# Design review: a minibinder against Lentzea phosphoglycerate mutase

A histidine on a loop of phosphoglycerate mutase from Lentzea is the landmark of this site, offering a ring for side chains to rest against and nitrogens for hydrogen bonds. The binder is a helical miniprotein of 63 residues. Every structure and outcome here is computed, and none has been tested by experiment.

Target sequence, possibly one domain of the enzyme: MDVILVRHGHDVRCSPLRPLSATGSMQARAAALWLAEQEPTELWSGTLARAAGTAAVISQVAGLPVRGDARLNEIVNDAAAVLPPPRERAVWQFAEGAEDWSSFCVRVAAFLGDLCAGAEGARRVVVVTHSGVFDAVHEVLCGSSGRVEMDVAHTGVTWWRYRPGSPAGTWLLRVHNSTAHLAGAAG

Starting binder: SERDEALIAEAKEVMKEYGVEELTPEQEAIIREVIERGKRRGLAYLQTLTEIIDALERELENR

A model of the two together, with the target as the first chain:
Amino acid sequence: MDVILVRHGHDVRCSPLRPLSATGSMQARAAALWLAEQEPTELWSGTLARAAGTAAVISQVAGLPVRGDARLNEIVNDAAAVLPPPRERAVWQFAEGAEDWSSFCVRVAAFLGDLCAGAEGARRVVVVTHSGVFDAVHEVLCGSSGRVEMDVAHTGVTWWRYRPGSPAGTWLLRVHNSTAHLAGAAG
Amino acid sequence: SERDEALIAEAKEVMKEYGVEELTPEQEAIIREVIERGKRRGLAYLQTLTEIIDALERELENR
């Protein structure tokens, strides 16, 4: 089973809903054209406008329905748009009662666990999400203890492959932060 | 060049969304370095613009 993480396109940060910017829409179209050629079987997205908007572009090109899942949303403190350095995440608290880093990783792990439970056949799952989720996926898969930052560009692609096995499956990181699709966009 | 000026103009518009009305000398140097690196690598306009935006966001995070 392939799990293809896609960071959302550039968003209008001064807007309350943070929709895709004009640049973000161009990035999403370039990603959609390239992703459609990879023969994806499923398309998942976080529910925030910037991820859902990117996934909608991919859906139109690839002919796949979007499956929304709030477990793919960025960690709650979106207003800052900045994750703390990896060394600070274990003790970082964005606001009283807000989701902490540990709870964030738990919901990302639950999403991955559900995918792995159905990992039979040639599944190629595109997942449109946010930069923090890239770090959380690495932490869940590799036990990095918040010590790794997965630097990813807007519409950057990180391709994982899951191989089912006993007592547990294995993961292959094929590529991190590919932006080759942005070369195909008409200027 | 016209391409370089267009990249700089778009970067300035993005920075205004981040509350930066005038670029610092550091931010201007980042934009120029990313543009020149993009030329050496043969990057398309959208690739270079994406790298500019991401580099400027990281500069703001390090303040």

That histidine is the target's His10. In the starting model, the binder's Val14 and Tyr18, on helix 1, and Ile53, on helix 3, gather around it. Helix 3 runs from the target's Met26, Gln27 and Leu182 at one end to a charged area including Arg7, Arg13, Glu149 and Asp151 at the other.

Each step edits the best binder so far, called the parent, and is compared with it.

## Step 1: Ile53Ala

Applied to the parent, Ile53Ala is predicted to disfavor binding. The binder's Ile53 rests against the target's His10, whereas alanine only grazes it. The binder's Glu17 gains backbone hydrogen bonds with the target's Arg13 and Cys14, and its Tyr18 settles against His10, but these do not compensate. A methyl group is probably too small to cover the ring. The parent keeps Ile53.

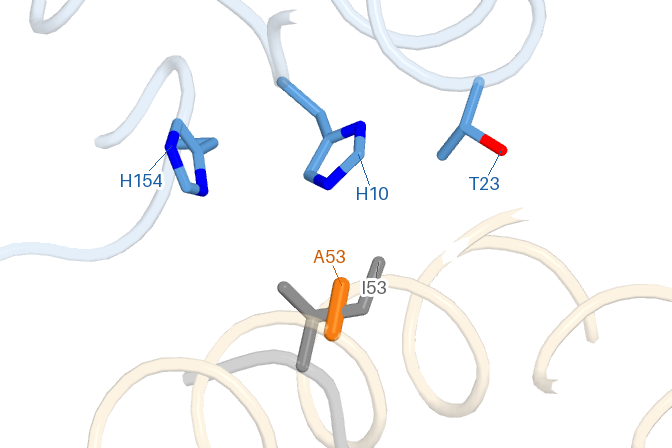
Ile53Ala near the target's His10, Thr23 and His154, with the old side chain in gray, the new one in orange and target residues in blue. The close-ups each come from a single predicted structure, whose polar contacts are dashed; the description keeps to bonds found in a majority of the models.

## Step 2: Ile53Glu

The modelled grip of the Ile53Glu variant on the target loosens. Glutamate still reaches the target's His10 and adds hydrogen bonds to the side chain and backbone of Thr23, but the binder shifts its pose. Its Tyr18 loses the hydrogen bond to His10 and the contact with Arg13, while its Ala44 moves from the target's Ala183 to Leu182. New contacts from binder Glu10 to Met26 and from the Tyr45 backbone to Leu182 do not rescue it.

Taken with the alanine result, this suggests that position 53 needs both bulk and nonpolar character. Ile53 stays.

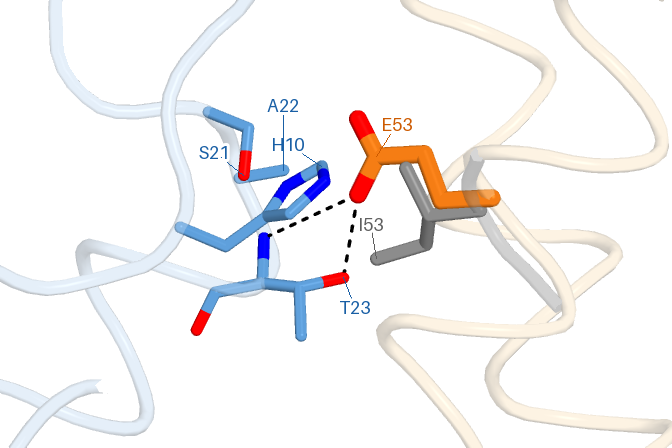
Ile53Glu near the target's His10, Ser21, Ala22 and Thr23, with the old binder laid onto the new pose.

## Step 3: Leu46Met and Gln47Glu

With Leu46Met and Gln47Glu, the predicted complex seems more loosely bound. At the beginning of helix 3, the binder's Leu46 nestles against the target's Met26, Gln27 and Leu182. Methionine keeps Met26 and reaches Ala185, but leaves Gln27 and Leu182. Glutamate at 47 retains the glutamine's contacts with the target's Leu182 and Ala183, and binder Glu10 gains a hydrogen bond to Thr23.

The cost could come from a poorer fit at 46 or from placing a charge beside nonpolar residues at 47. Neither edit is kept.

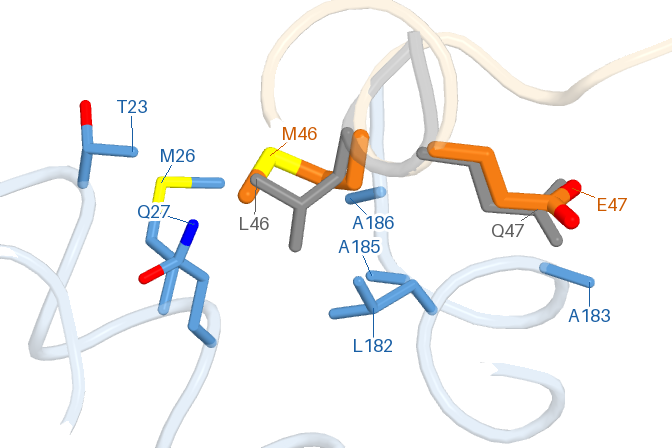
Leu46Met and Gln47Glu with the target's Thr23, Met26, Gln27, Leu182, Ala183, Ala185 and Ala186.

## Step 4: Arg58Gly

Judged against the parent, the Arg58Gly variant's computed hold on the target is looser. The binder's Arg58 forms salt bridges with the target's Glu149 and Asp151, and glycine makes no lasting contact. The lost charge pairing is the likely cause, although glycine also tends to destabilize a helix. Arg58 is retained.

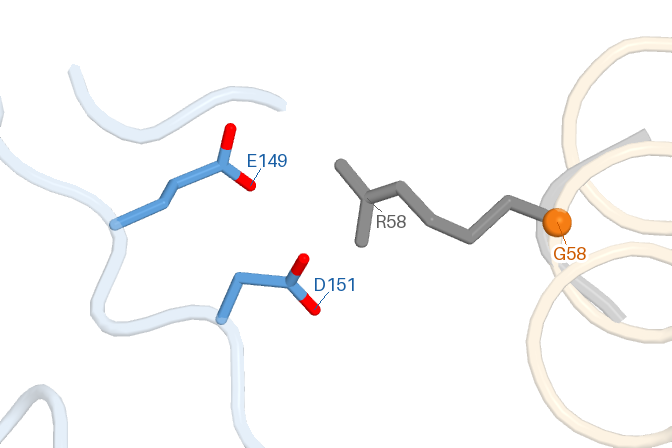
Arg58Gly beside the target's Glu149 and Asp151.

## Step 5: Ala44Met and Leu46Met

The variant carrying Ala44Met and Leu46Met is expected to lose a great deal of affinity. In the loop before helix 3, the binder's Met44 touches the target's Ala183, as the alanine did. Met46 contacts the target's Met26, Leu182 and Ala185 but again misses Gln27, and the binder's Leu49 comes away from Thr23.

The longer side chains may crowd this end of the interface. Leu46Met is common to this step and step 3, but with a different partner each time, so its share of the loss is unknown. The parent is unchanged.

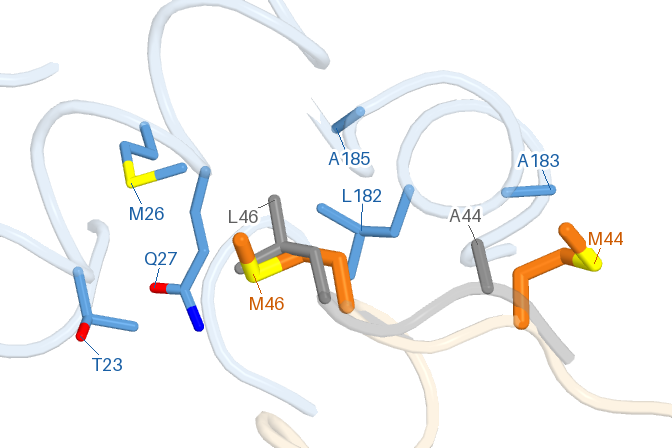
Ala44Met and Leu46Met with the target's Thr23, Met26, Gln27, Leu182, Ala183 and Ala185.

## Step 6: Leu46Tyr

Leu46Tyr strongly disfavors binding in the prediction. Where leucine sits against the target's Met26, Gln27 and Leu182, the tyrosine variant has no reliable placement, so its contacts cannot be interpreted. A rigid aromatic ring plausibly overfills a space suited to a compact, branched side chain. A preference for that shape would also fit the methionine variants. Leu46 remains.

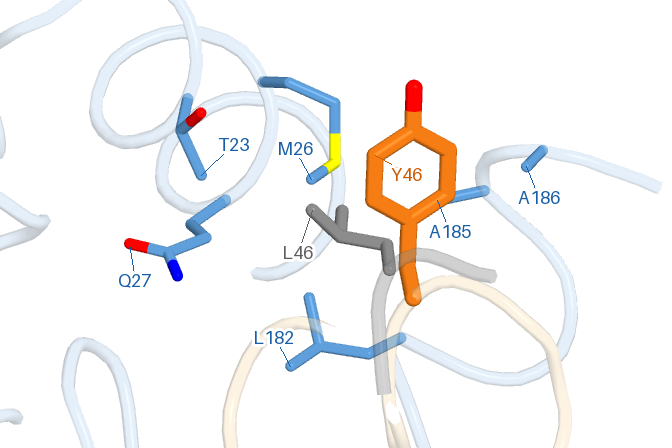
Leu46Tyr with the target's Thr23, Met26, Gln27, Leu182, Ala185 and Ala186.

## Step 7: Glu57Asp

The predicted grip of the Glu57Asp variant tightens. On helix 3, the binder's Glu57 forms salt bridges with the target's Arg7 and Arg13, while the shorter aspartate pairs only with Arg13. The contacts alone do not explain why giving up Arg7 helps. One possibility is that aspartate presents the same charge with less flexibility to lose on binding. This variant becomes the parent.

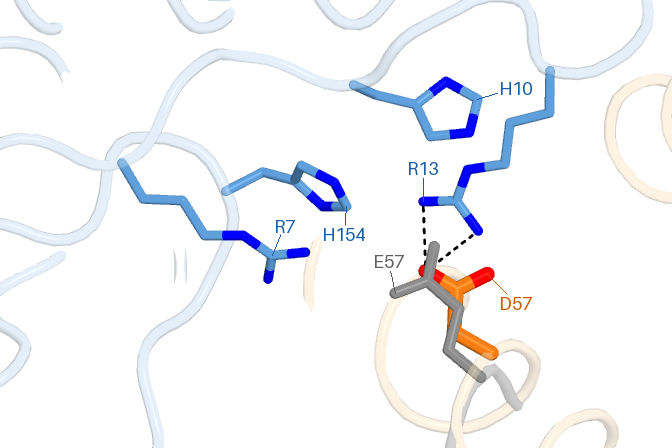
Glu57Asp among the target's Arg7, His10, Arg13 and His154.

## Step 8: Val14Ile

With Val14Ile, the modelled complex seems more tightly bound. Both side chains lean from helix 1 onto the target's His10. Isoleucine keeps valine's branching and adds a carbon, which may cover the ring more fully. The gain comes even though the binder's Ile53 loses a contact with the target's Thr23. Ile14 joins Asp57 in the parent.

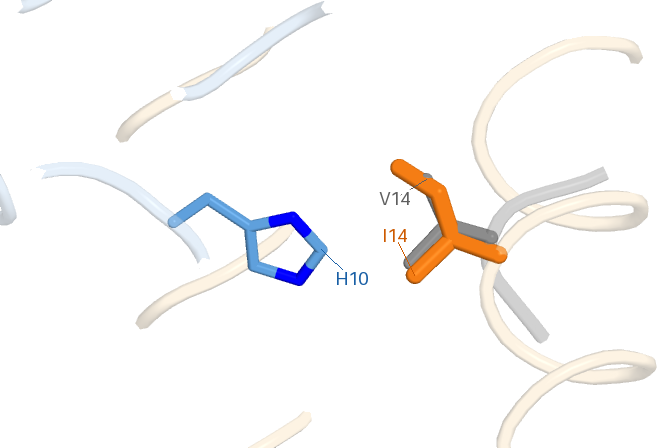
Val14Ile beside the target's His10.

## Step 9: Glu17Leu and Asp57Glu

Against the parent, the variant with Glu17Leu and Asp57Glu has a looser predicted hold. The binder's Glu17 lies along the target's Val12, Arg13 and Cys14 and hydrogen-bonds to the backbone of Arg13 and Cys14. Leucine cannot make those bonds with its side chain, and only brushes this loop and His10. Glu57 restores the salt bridge to the target's Arg7, while binder Tyr18 loses a hydrogen bond to Arg13.

The lost backbone bonds are a plausible cost, but reversing step 7 could also account for the result. Both edits are dropped.

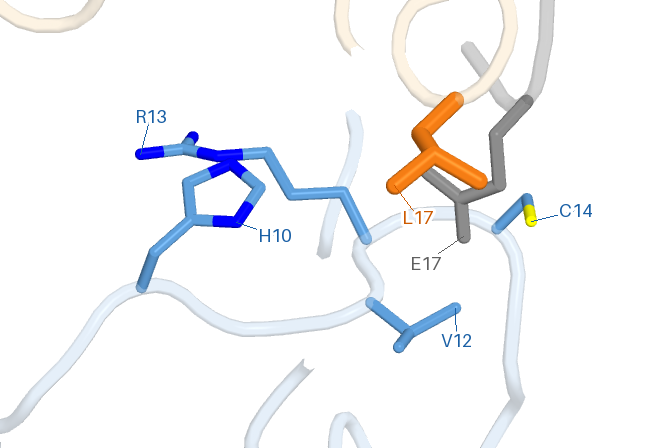
Glu17Leu beside the target's His10, Val12, Arg13 and Cys14.

## Step 10: Glu17Asp and Thr48Ile

The variant with Glu17Asp and Thr48Ile gains predicted affinity. The binder's Asp17 preserves the glutamate's contacts with the target's Val12, Arg13 and Cys14, including the backbone hydrogen bonds. Position 48, on helix 3, has no lasting target contact as either threonine or isoleucine.

A shorter acid might hold the loop more snugly, or isoleucine might stabilize the binder itself. The unchanged contacts cannot tell these apart, so the credit belongs to the pair. Both are carried forward.

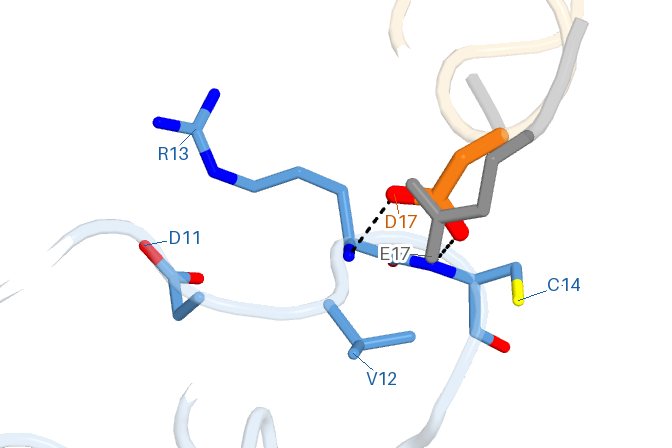
Glu17Asp beside the target's Asp11, Val12, Arg13 and Cys14.

## Step 11: Tyr45Phe

Applied to the parent, Tyr45Phe is computed to disfavor binding. The binder's Tyr45, on helix 3, makes no persistent target contact, and phenylalanine only skims the target's Ala186. Elsewhere, binder Glu10 loses its hydrogen bond to the target's Thr23. The tyrosine hydroxyl may support the binder's geometry indirectly, though the contacts do not show how. Tyr45 stays.

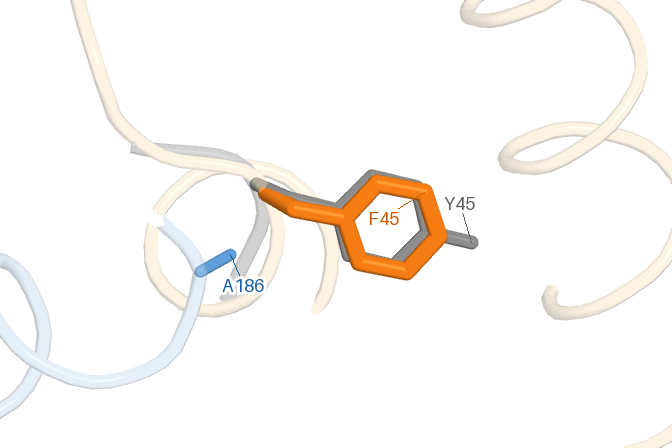
Tyr45Phe near the target's Ala186.

## Step 12: Tyr45Phe and Asn62Gln

With Tyr45Phe and Asn62Gln together, the modelled grip loosens. Phe45 now rests on the target's Gly187, while position 62, near the binder's C terminus, has no lasting contact before or after. The bond from binder Glu10 to Thr23 again disappears, and Ile14 leaves the target's His10. The binder's Asp17 touches His10 and bonds backbone to backbone with Arg13 and Cys14, losing its earlier bond to the Arg13 backbone.

The result resembles Tyr45Phe alone, which suggests that this edit is the main cost. Neither is adopted.

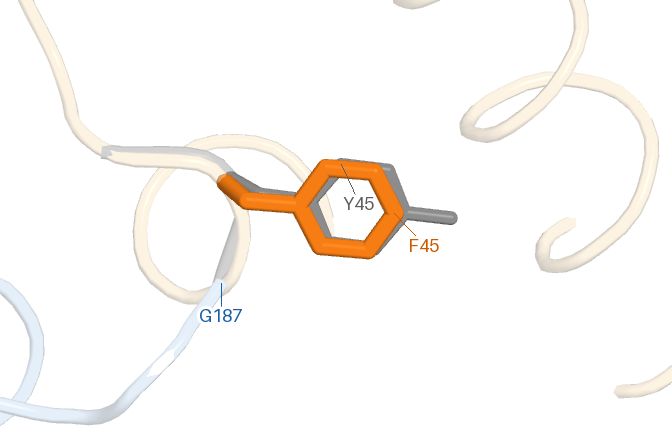
Tyr45Phe near the target's Gly187.

## Step 13: Pro25Glu

With Pro25Glu, the predicted complex seems about as tightly bound as before. Position 25 is on the binder's helix 2, and neither residue engages the target, which probably explains the tolerance. The parent keeps Pro25.

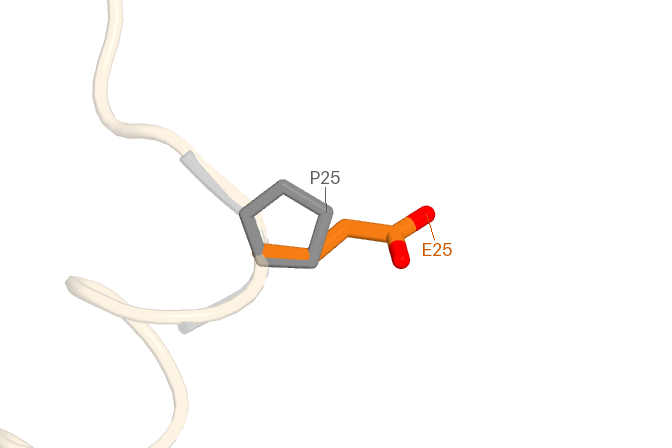
Pro25Glu, with no target residue close enough to be drawn.

## Step 14: Pro25Glu and Tyr45Phe

Judged against the parent, the variant with Pro25Glu and Tyr45Phe has a far looser computed hold. Glu25 remains clear of the target, and Phe45 grazes the target's Ala186. Binder Glu10 once more loses Thr23. The binder's Asp17 trades its bonds to the Arg13 and Cys14 backbone for a backbone-to-backbone bond with Cys14, and its Tyr18 gains contact with His10.

The loss exceeds what either edit gives alone, so a change that is harmless by itself may still matter in combination. Both are discarded.

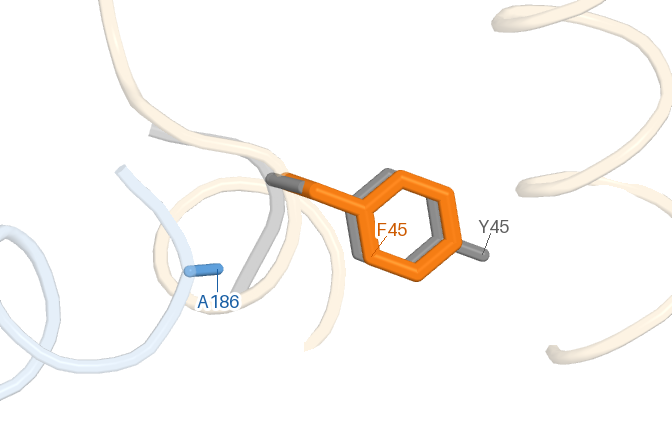
Tyr45Phe beside the target's Ala186.

## Step 15: Glu10Ile

The Glu10Ile variant is predicted to lose much of its affinity. The binder's Glu10, on helix 1, hydrogen-bonds to the target's Thr23. Isoleucine has no polar group to do this and makes no lasting contact. The binder's Ile53 regains its contact with Thr23, but that appears to be a poor substitute. Glu10 is retained.

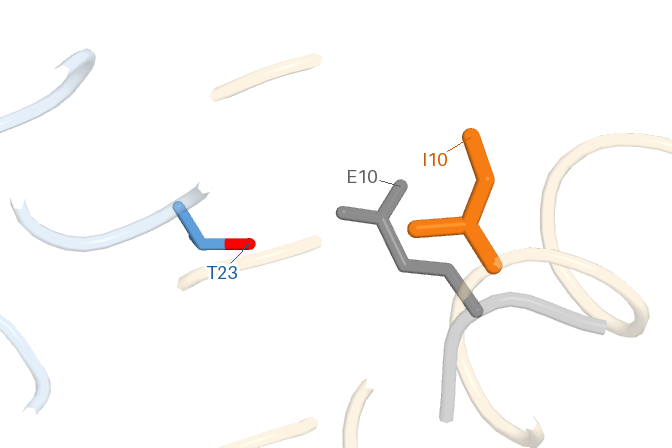
Glu10Ile near the target's Thr23.

## Step 16: Glu10Asp

Glu10Asp disfavors binding in the model. Aspartate keeps the charge, yet it too loses the hydrogen bond to the target's Thr23. The binder's Ile14 leaves His10 as Tyr18 settles against it, and Asp17 switches to backbone-to-backbone bonds with the target's Arg13 and Cys14.

Together with the isoleucine result, this suggests that position 10 needs a hydrogen-bonding group with glutamate's reach. The parent is unchanged.

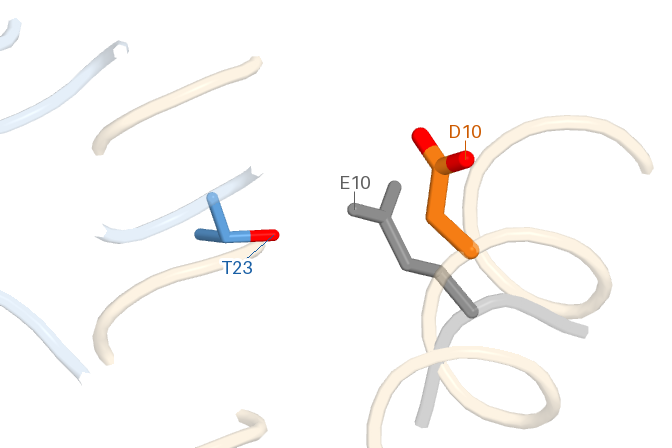
Glu10Asp near the target's Thr23.

## Step 17: Thr24Ser and Asn62Gln

With Thr24Ser and Asn62Gln, the predicted grip neither tightens nor loosens appreciably. Binder position 24 lies in a loop and 62 at the end of helix 3, and neither engages the target before or after these conservative swaps. They are not carried forward.

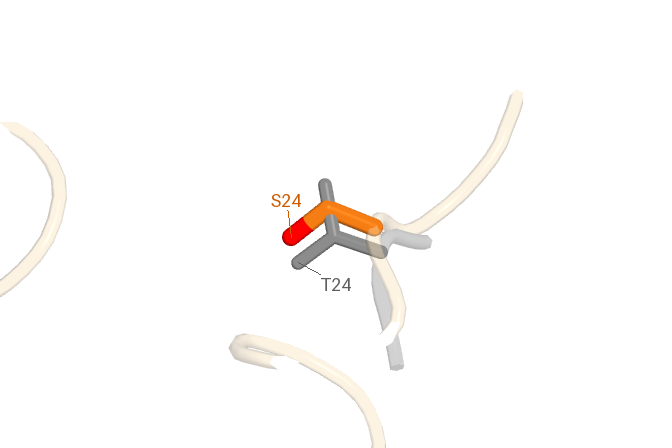
Thr24Ser, with no target residue close enough to be drawn.

## The overall best design

The best design comes from step 10 and carries Val14Ile, Glu17Asp, Thr48Ile and Glu57Asp. Its predicted binding is far better than that of the starting binder, and its interface is modelled with confidence.

Final binder: SERDEALIAEAKEIMKDYGVEELTPEQEAIIREVIERGKRRGLAYLQILTEIIDALDRELENR

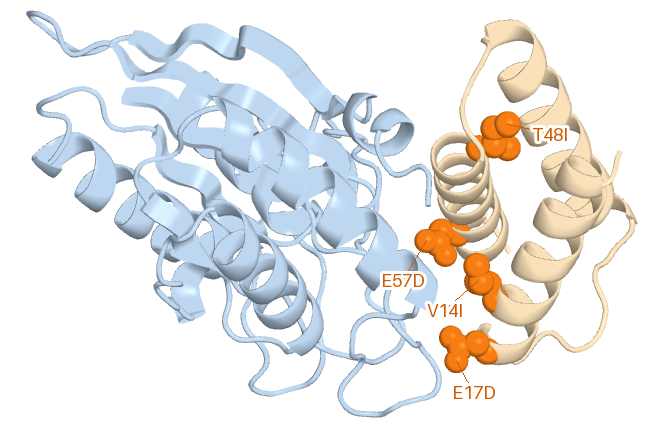
The whole final complex, with the target in pale blue, the binder in pale orange and side chains that differ from the start as orange spheres.

## What this target wants from a binder

The predictions favor branched nonpolar side chains around the target's His10, with isoleucine at binder positions 14 and 53. They also favor leucine at 46, against the target's Met26, Gln27 and Leu182. The binder's Tyr18 hydrogen-bonds to His10 and Arg13, and its Thr50 to Gln27, while Leu49, Asp54 and Glu61 add packing. Those positions were never varied, so their best residues remain open.

Among the acids, length seems to matter as well as charge. The models prefer glutamate at binder position 10 to reach the target's Thr23, but aspartate at 57 to pair with Arg13. An acid at 17 suits the backbone of the target's Arg13 and Cys14, with aspartate favored in a pairing with Ile48. Arginine at 58 complements the target's Asp151.

The predictions argue against shrinking or charging binder position 53, putting tyrosine at 46 or glycine at 58, and shortening the side chain at 10 or making it nonpolar. Methionine at 46 and leucine at 17 are suspect, though seen only alongside other edits. Tyr45 is best left intact: despite its lack of lasting target contact, every variant without its hydroxyl loses the bond from Glu10 to Thr23 and is predicted to bind more weakly.